Scientist: What surface does the binder cover? The target is a Bacillota protein containing a pyruvate/ketoisovalerate oxidoreductase catalytic domain, and the binder is a 63-residue minibinder.

Target sequence: MKKIIISGFGGQGVLSLGKFISYSAIHQNLNTSWLPSYGPEMRGGTSNCSVIYSAEEIAAPVIDHPDILIAFNEPSLDKFEGSVVKGGIIIVNSDIVHKHTTRDDVTFIEIPVDSLAAEINKRGANVYMLGALLPVFKDITLESAIGAVEHVFESKPKVIPSNIECLKAGKAYMEKLLK

Starting binder: MKAILRKKENYVGKIAYFLEIYDDDEELFAIGQNKDLKAMRKAVDRVVKEYKKAYPDDFEFIE

The two are predicted to dock like this:
Amino acid sequence: MKKIIISGFGGQGVLSLGKFISYSAIHQNLNTSWLPSYGPEMRGGTSNCSVIYSAEEIAAPVIDHPDILIAFNEPSLDKFEGSVVKGGIIIVNSDIVHKHTTRDDVTFIEIPVDSLAAEINKRGANVYMLGALLPVFKDITLESAIGAVEHVFESKPKVIPSNIECLKAGKAYMEKLLK
Amino acid sequence: MKAILRKKENYVGKIAYFLEIYDDDEELFAIGQNKDLKAMRKAVDRVVKEYKKAYPDDFEFIE
Repeated sequence: MKKIIISGFGGQGVLSLGKFISYSAIHQNLNTSWLPSYGPEMRGGTSNCSVIYSAEEIAAPVIDHPDILIAFNEPSLDKFEGSVVKGGIIIVNSDIVHKHTTRDDVTFIEIPVDSLAAEINKRGANVYMLGALLPVFKDITLESAIGAVEHVFESKPKVIPSNIECLKAGKAYMEKLLK
Repeated sequence: MKAILRKKENYVGKIAYFLEIYDDDEELFAIGQNKDLKAMRKAVDRVVKEYKKAYPDDFEFIE
């Protein structure tokens, strides 16, 4: 079971990445839950969502302690870093996040995803990050992620090729970084 | 907001149970898939209860 919190600025950008992960899981016939924050959790200027995927049933789609935190700004890192499981993973957009986690029991990964995606597609940062997550997740295939991108952009087919390029580039970048 | 529980084929042709939540502009706000109905009903009860607390005057569940 993977439990993922995604947090940043602008709910649409955070929602888009969560949507891509959940549709990728569906394309592999995995159980999944994608839930944007609601009620009191929308305070404090951050937008966030919870994503779970698993071969096992999901009866309680609530995340108290994520396996993976994806933070797109410094307030999100501050808000959620303490909740990440011991041995978990924190990934930050280093174009915006210039501080490190206070945790010494997690893997901290920096990726300048806006700068990297802009060389391909200025609006491709979320899909670039999805690609970078594939080597971190290990159980979501590139084929499934392509299916998710094609599904999410089915009404805008002209943007699909450059987004698939972002996806592949993100995967390659993270594979090299993790070596 | 409108939450809809449906039994349908997923994107790989397998039967699954979907909870889809749409905002007032009919845009997809949340989604879940479980292959087991009993687990999905537990998840639905949990999510619907929390969303009704958060949006008490603007939430409808359709089964």

Colleague: It covers an exposed strand, target Asn31 to Pro36, which pairs with the binder's third strand. On one side, a helical patch of target Tyr23, Ile26, His27 and His151 meets a binder loop. On the other, target Tyr38 and the loop from Glu57 to Val62 meet the binder's helix. All structures and binding effects here are computational predictions, with no experimental measurements behind them.

Scientist: We compare each variant with the parent, the best design so far. What happens with G32Q and A43E together?

Colleague: That variant ranks lower. Binder Gln32 reaches target Ser33, which the glycine only grazes. In the helix, binder Ala43 has a backbone hydrogen bond to target Ala59 and nestles against Ala59 and Pro61, while glutamate keeps only the Pro61 contact. It may be too large for that spot, though either swap could be responsible.

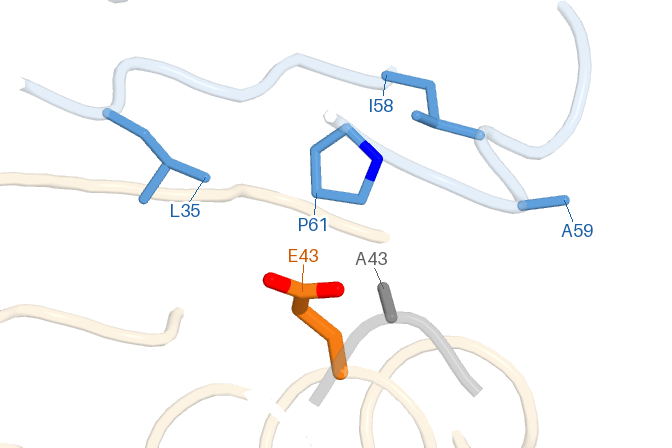
A43E near target Leu35, Ile58, Ala59 and Pro61, with the old side chain gray, the new one orange and the target's residues blue. Only one of the repeated predictions is pictured each time, with dashes for its possible hydrogen bonds; a bond that most other predictions lack is treated as absent in the text.

Scientist: How about V47F, in the binder's helix?

Colleague: Predicted binding is sharply reduced. Binder Val47 rests against target Leu35, but with phenylalanine there is no reliable model of the complex. I infer that the ring is too bulky for the space between helix and target.

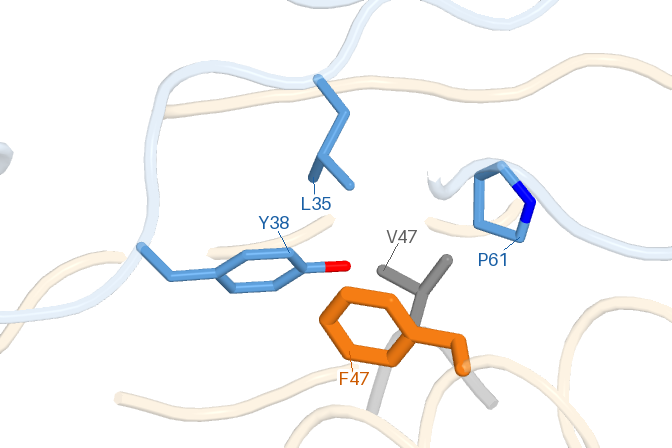
V47F with target Leu35, Tyr38 and Pro61.

Scientist: And N34S, on the binder's third strand?

Colleague: It is predicted to bind worse. Binder Asn34 touches target Ile58 and hydrogen-bonds to its backbone. The shorter serine gives up both and bonds to target Glu57 instead. Contacts also shift farther away, where binder Asn10 loses its hydrogen bond to target Asn29.

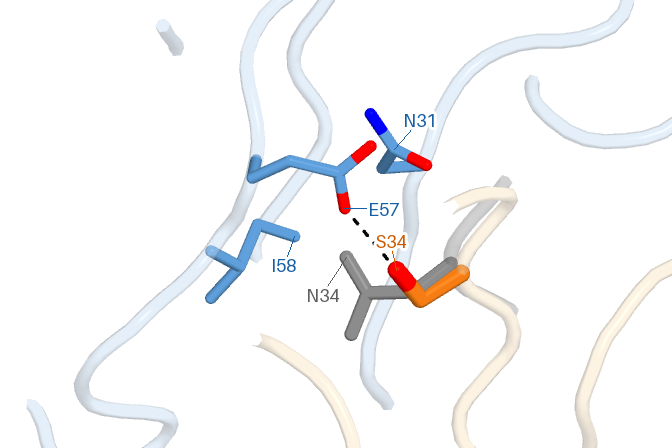
N34S beside target Asn31, Glu57 and Ile58.

Scientist: What does N10L do?

Colleague: It ranks far lower. Binder Asn10, on the first strand, hydrogen-bonds to target Asn29. Leucine is similar in size but its side chain cannot make that bond, and the binder can no longer be placed with confidence. That suggests a polar group suits this position.

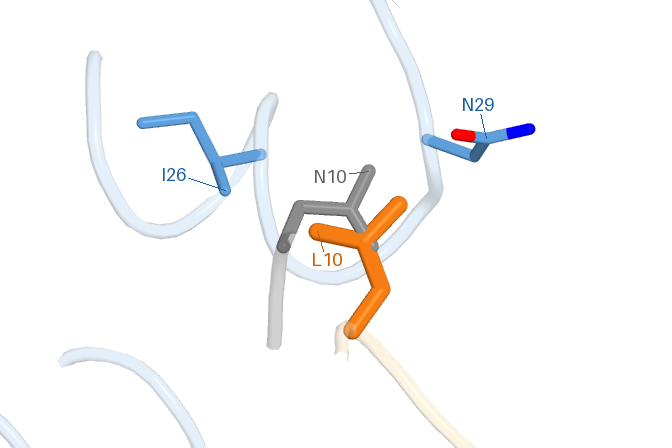
N10L with target Ile26 and Asn29.

Scientist: Suppose we combine F29V and G32R on the third strand.

Colleague: Predicted binding is reduced. Binder Phe29 lies against target Pro36, whereas valine contacts target Trp34 and pairs with its backbone. Binder Arg32 touches target Asn31 and Ile58 and hydrogen-bonds to the backbones of Thr32 and Ile58. Meanwhile, the binder loses contacts with target Tyr23, His27 and Asn29. The local gains may come at the expense of the wider fit, but I can't separate the swaps.

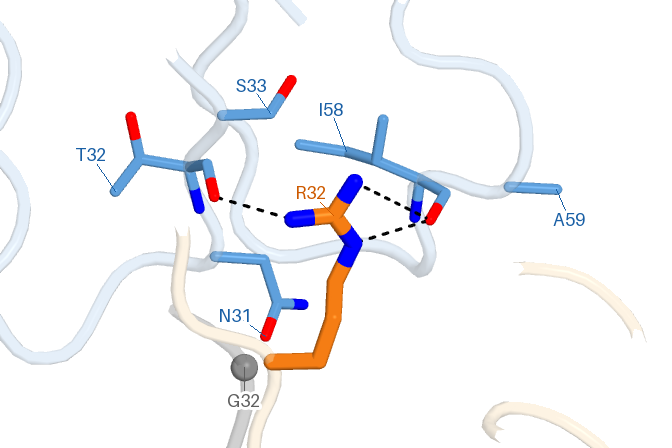
G32R with target Asn31, Thr32, Ser33, Ile58 and Ala59, the old binder laid onto the new pose.

Scientist: What about N34D?

Colleague: This one ranks lower than the parent. Binder Asp34 keeps the hydrogen bond to the backbone of target Ile58, but leans on target Asn31 instead of Ile58. As with serine, the bond from binder Asn10 to target Asn29 disappears. A negative charge near target Glu57 may be unwelcome, but what both variants share is the loss of close packing with Ile58.

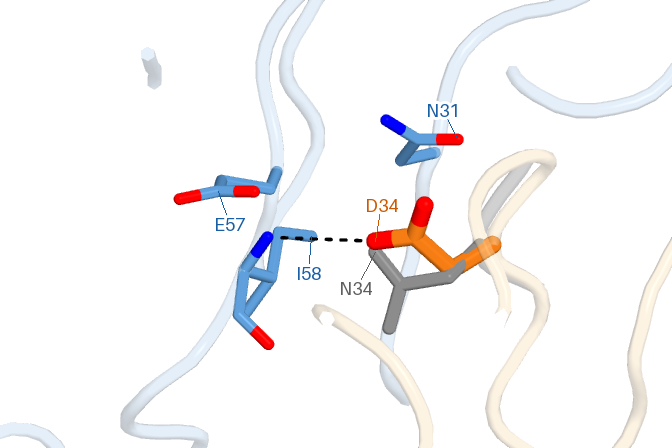
N34D alongside target Asn31, Glu57 and Ile58.

Scientist: How does Y51D, in the helix, fare?

Colleague: It is predicted to bind much worse. Binder Tyr51 hydrogen-bonds to the backbone of target Pro36 and sits against target Tyr38. With aspartate, no dependable binding arrangement emerges. A short, charged side chain probably replaces neither the tyrosine's reach nor its aromatic surface.

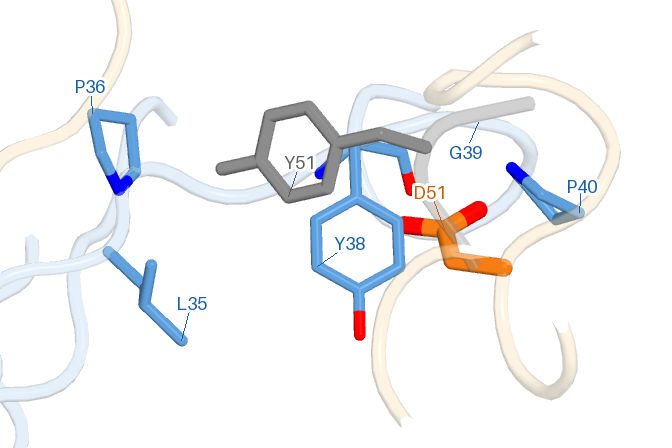
Y51D with target Leu35, Pro36, Tyr38, Gly39 and Pro40, the variant laid onto the parent's pose.

Scientist: And N34Y paired with K42F?

Colleague: The pair ranks lower. Binder Tyr34 loses the asparagine's hold on target Ile58 and only skims the target strand. Binder Phe42 touches target Ala59, just as the lysine does. The loss at Ile58 fits the other swaps at position 34, although K42F may contribute too.

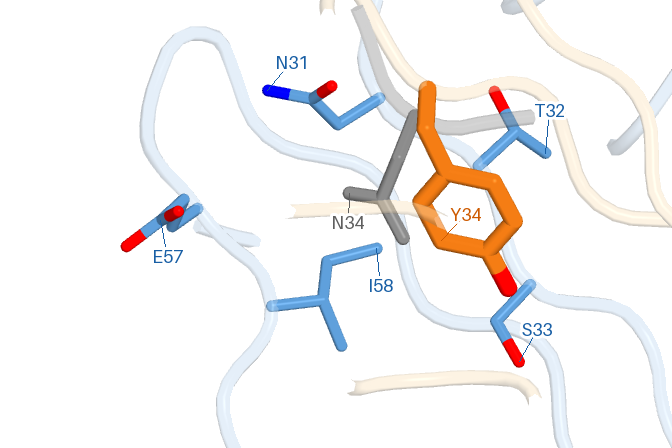
N34Y near target Asn31, Thr32, Ser33, Glu57 and Ile58.

Scientist: What comes of V12L with Q33L?

Colleague: Together they reduce predicted binding. In its loop, binder Val12 touches target His27 and Asn29, and leucine keeps only His27. Binder Gln33 lies against target Ile26, hydrogen-bonds to the backbone of Leu30 and pairs with the backbone of Thr32. Leucine there retains only the pairing. Both positions lose something, so neither can take the blame alone.

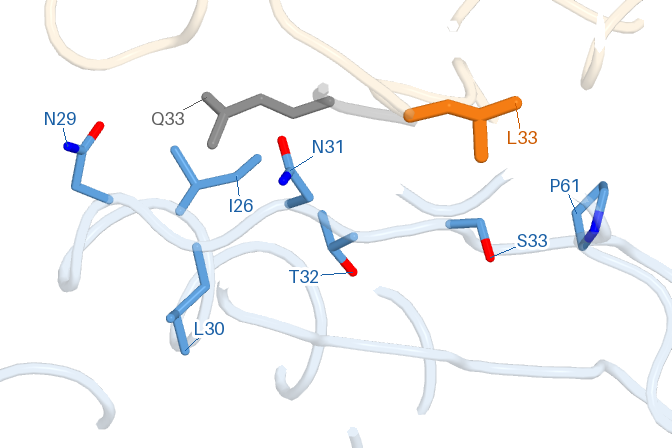
Q33L with target Ile26, Asn29, Leu30, Asn31, Thr32, Ser33 and Pro61.

Scientist: What is the effect of A54L, in the helix?

Colleague: Predicted binding is essentially unchanged, so we keep the starting design. Binder Ala54 touches target Tyr38, while the larger leucine hardly reaches it. The extra bulk seems to be tolerated without adding useful contact.

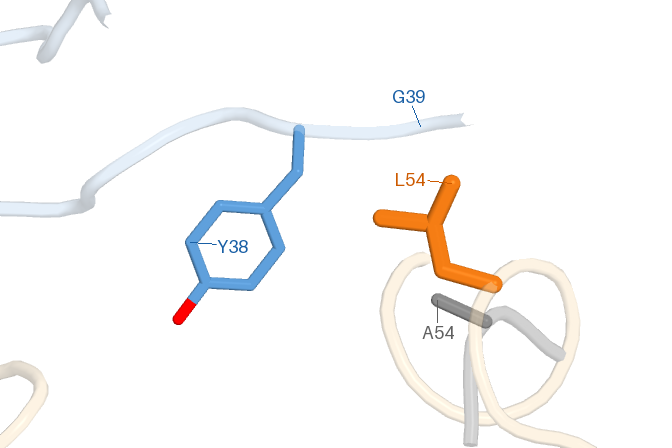
A54L beside target Tyr38 and Gly39.

Scientist: And E50I, one helical turn away?

Colleague: It ranks higher and becomes the parent. Binder Glu50 and its replacement both lie against target Tyr38, so the contact partner stays the same. The likely difference is chemical: isoleucine offers the ring a nonpolar surface and avoids the cost of partly shielding a charge from water.

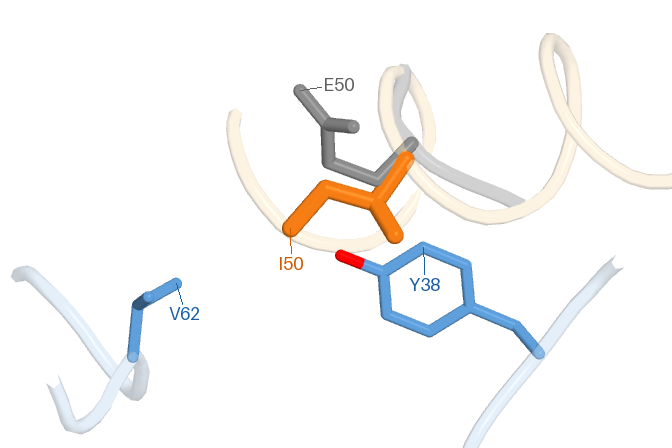
E50I with target Tyr38 and Val62.

Scientist: What does Y11F do in that background?

Colleague: Predicted binding is improved, and the swap is carried forward. Binder Tyr11 sits among target Tyr23, Ile26, His27 and His151, and hydrogen-bonds to His151. Phenylalanine keeps all that packing and loses the bond. I infer that the ring is what counts, and that the hydroxyl's bond may not repay the cost of leaving water.

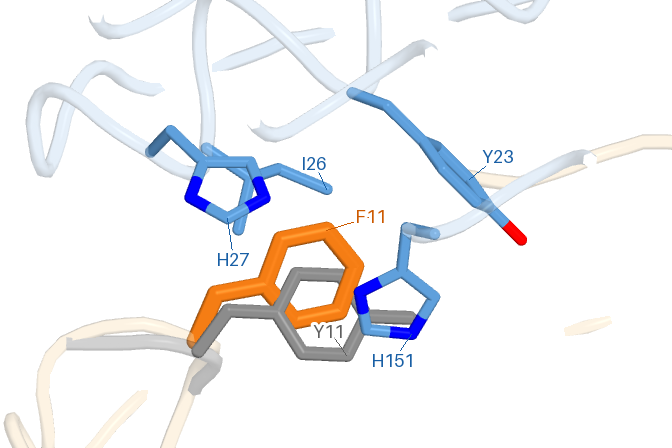
Y11F among target Tyr23, Ile26, His27 and His151.

Scientist: How about adding I31L and Y55F?

Colleague: That variant is predicted to bind better, so it is the new parent. Binder Leu31 keeps the contact with target Tyr23 and the backbone pairing with Trp34, though it no longer packs against Trp34. Binder Phe55, in the loop after the helix, meets target Tyr38 as the tyrosine does. Binder Asn10 also gains a contact with target Ile26. These small shifts don't clearly explain the gain, and neither swap can be credited alone.

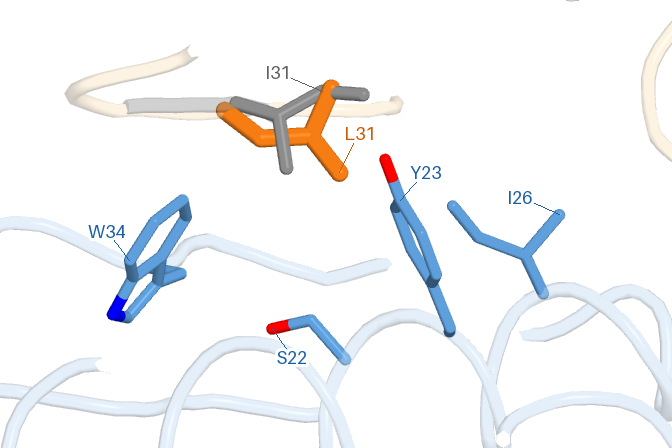
I31L with target Ser22, Tyr23, Ile26 and Trp34.

Scientist: What happens with F11Y plus Q33Y?

Colleague: It ranks lower. The restored binder Tyr11 hydrogen-bonds to target His27, but loses the phenylalanine's contacts with Tyr23 and His151. Binder Tyr33 keeps the strand pairing and spreads over target Ile26, Leu30 and Asn31, trading the glutamine's bond to the Leu30 backbone for one to Asn29. Binder Val12 comes away from target His27 and Asn29. Either swap could be costly.

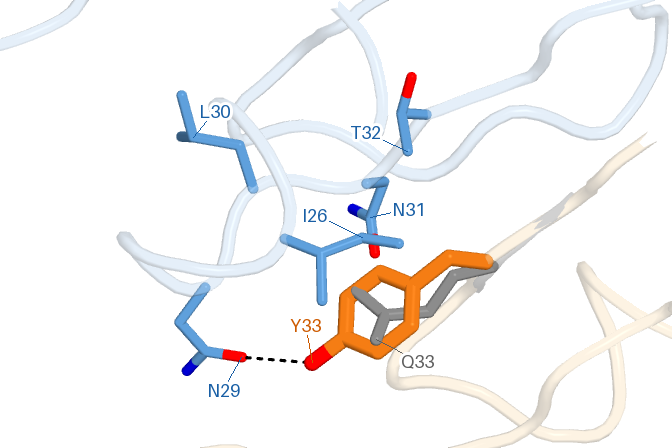
Q33Y, in the variant that also has F11Y, with target Ile26, Asn29, Leu30, Asn31 and Thr32.

Scientist: And Q33Y by itself?

Colleague: Predicted binding is reduced even with binder Phe11 in place. Binder Tyr33 touches more of the target than glutamine does and again bonds to target Asn29. Yet the bond to the backbone of target Leu30 is gone, binder Asn10 leaves target Ile26, and binder Val12 again loses target His27 and Asn29. The ring probably displaces the neighboring binder loop. Glutamine's backbone bond may matter too, since the leucine variant also lacks it.

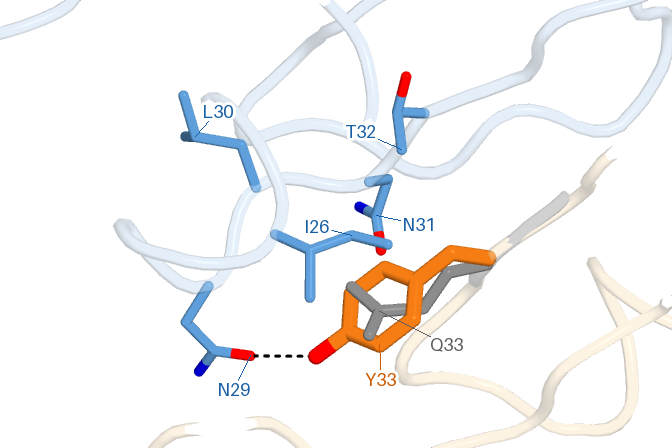
Q33Y alone, with target Ile26, Asn29, Leu30, Asn31 and Thr32.

Scientist: What about F29V together with Q33Y?

Colleague: That combination ranks far lower. Binder Tyr33 makes the same contacts as before, with the same losses at binder Asn10 and Val12. Binder Val29 only brushes target Trp34 and Pro36, where phenylalanine rests on Pro36. Since Q33Y alone costs less, losing the ring against the proline probably adds to the penalty, at least in this background.

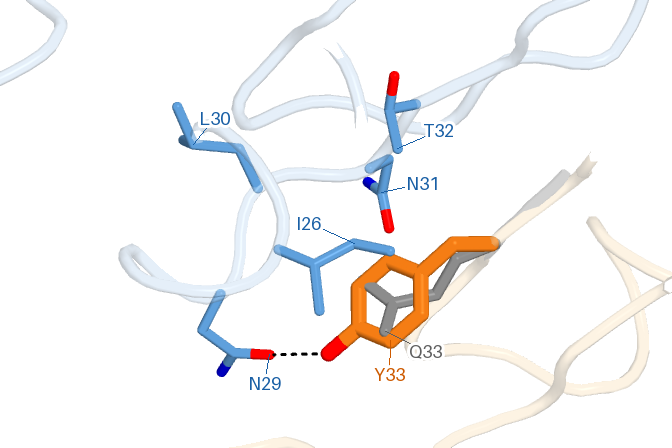
Q33Y, in the variant that also has F29V, with target Ile26, Asn29, Leu30, Asn31 and Thr32.

Scientist: Which design comes out best overall?

Colleague: The one carrying Y11F, I31L, E50I and Y55F. It ranks far higher than the starting design, and its interface is predicted with confidence.

Final binder: MKAILRKKENFVGKIAYFLEIYDDDEELFALGQNKDLKAMRKAVDRVVKIYKKAFPDDFEFIE

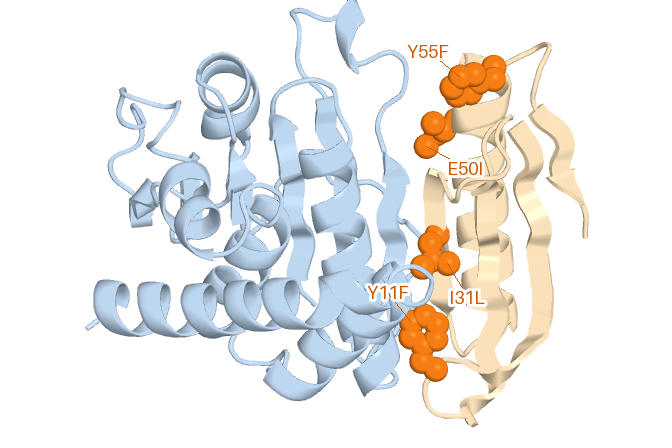
The whole final complex, with the target pale blue, the binder pale orange and the side chains that differ from the start as orange spheres.

Scientist: So what does this target want from a binder?

Colleague: The predictions favor a paired strand with close, largely nonpolar packing on either side. Binder Leu31 and Gln33 pair with the backbones of target Trp34 and Thr32. The helical patch suits a plain aromatic ring, binder Phe11. Target Tyr38 suits nonpolar Ile50 and aromatic Tyr51 from the binder, with Tyr51 also bonding to the target's backbone. Binder Phe29 supplies a ring against target Pro36. Leu31 and Phe55 are favored as a pair.

The predictions also favor keeping the binder's amide side chains: Asn10 for target Asn29, Gln33 for the backbone of target Leu30, and Asn34 for target Ile58. They argue against a bulky ring at binder position 33 or 47, leucine at 10, and aspartate at 34 or 51. Keeping binder Gly32 and Ala43 small also looks prudent, though that evidence comes only from combined swaps. Above all, they disfavor adding contacts at one position while loosening the fit around it.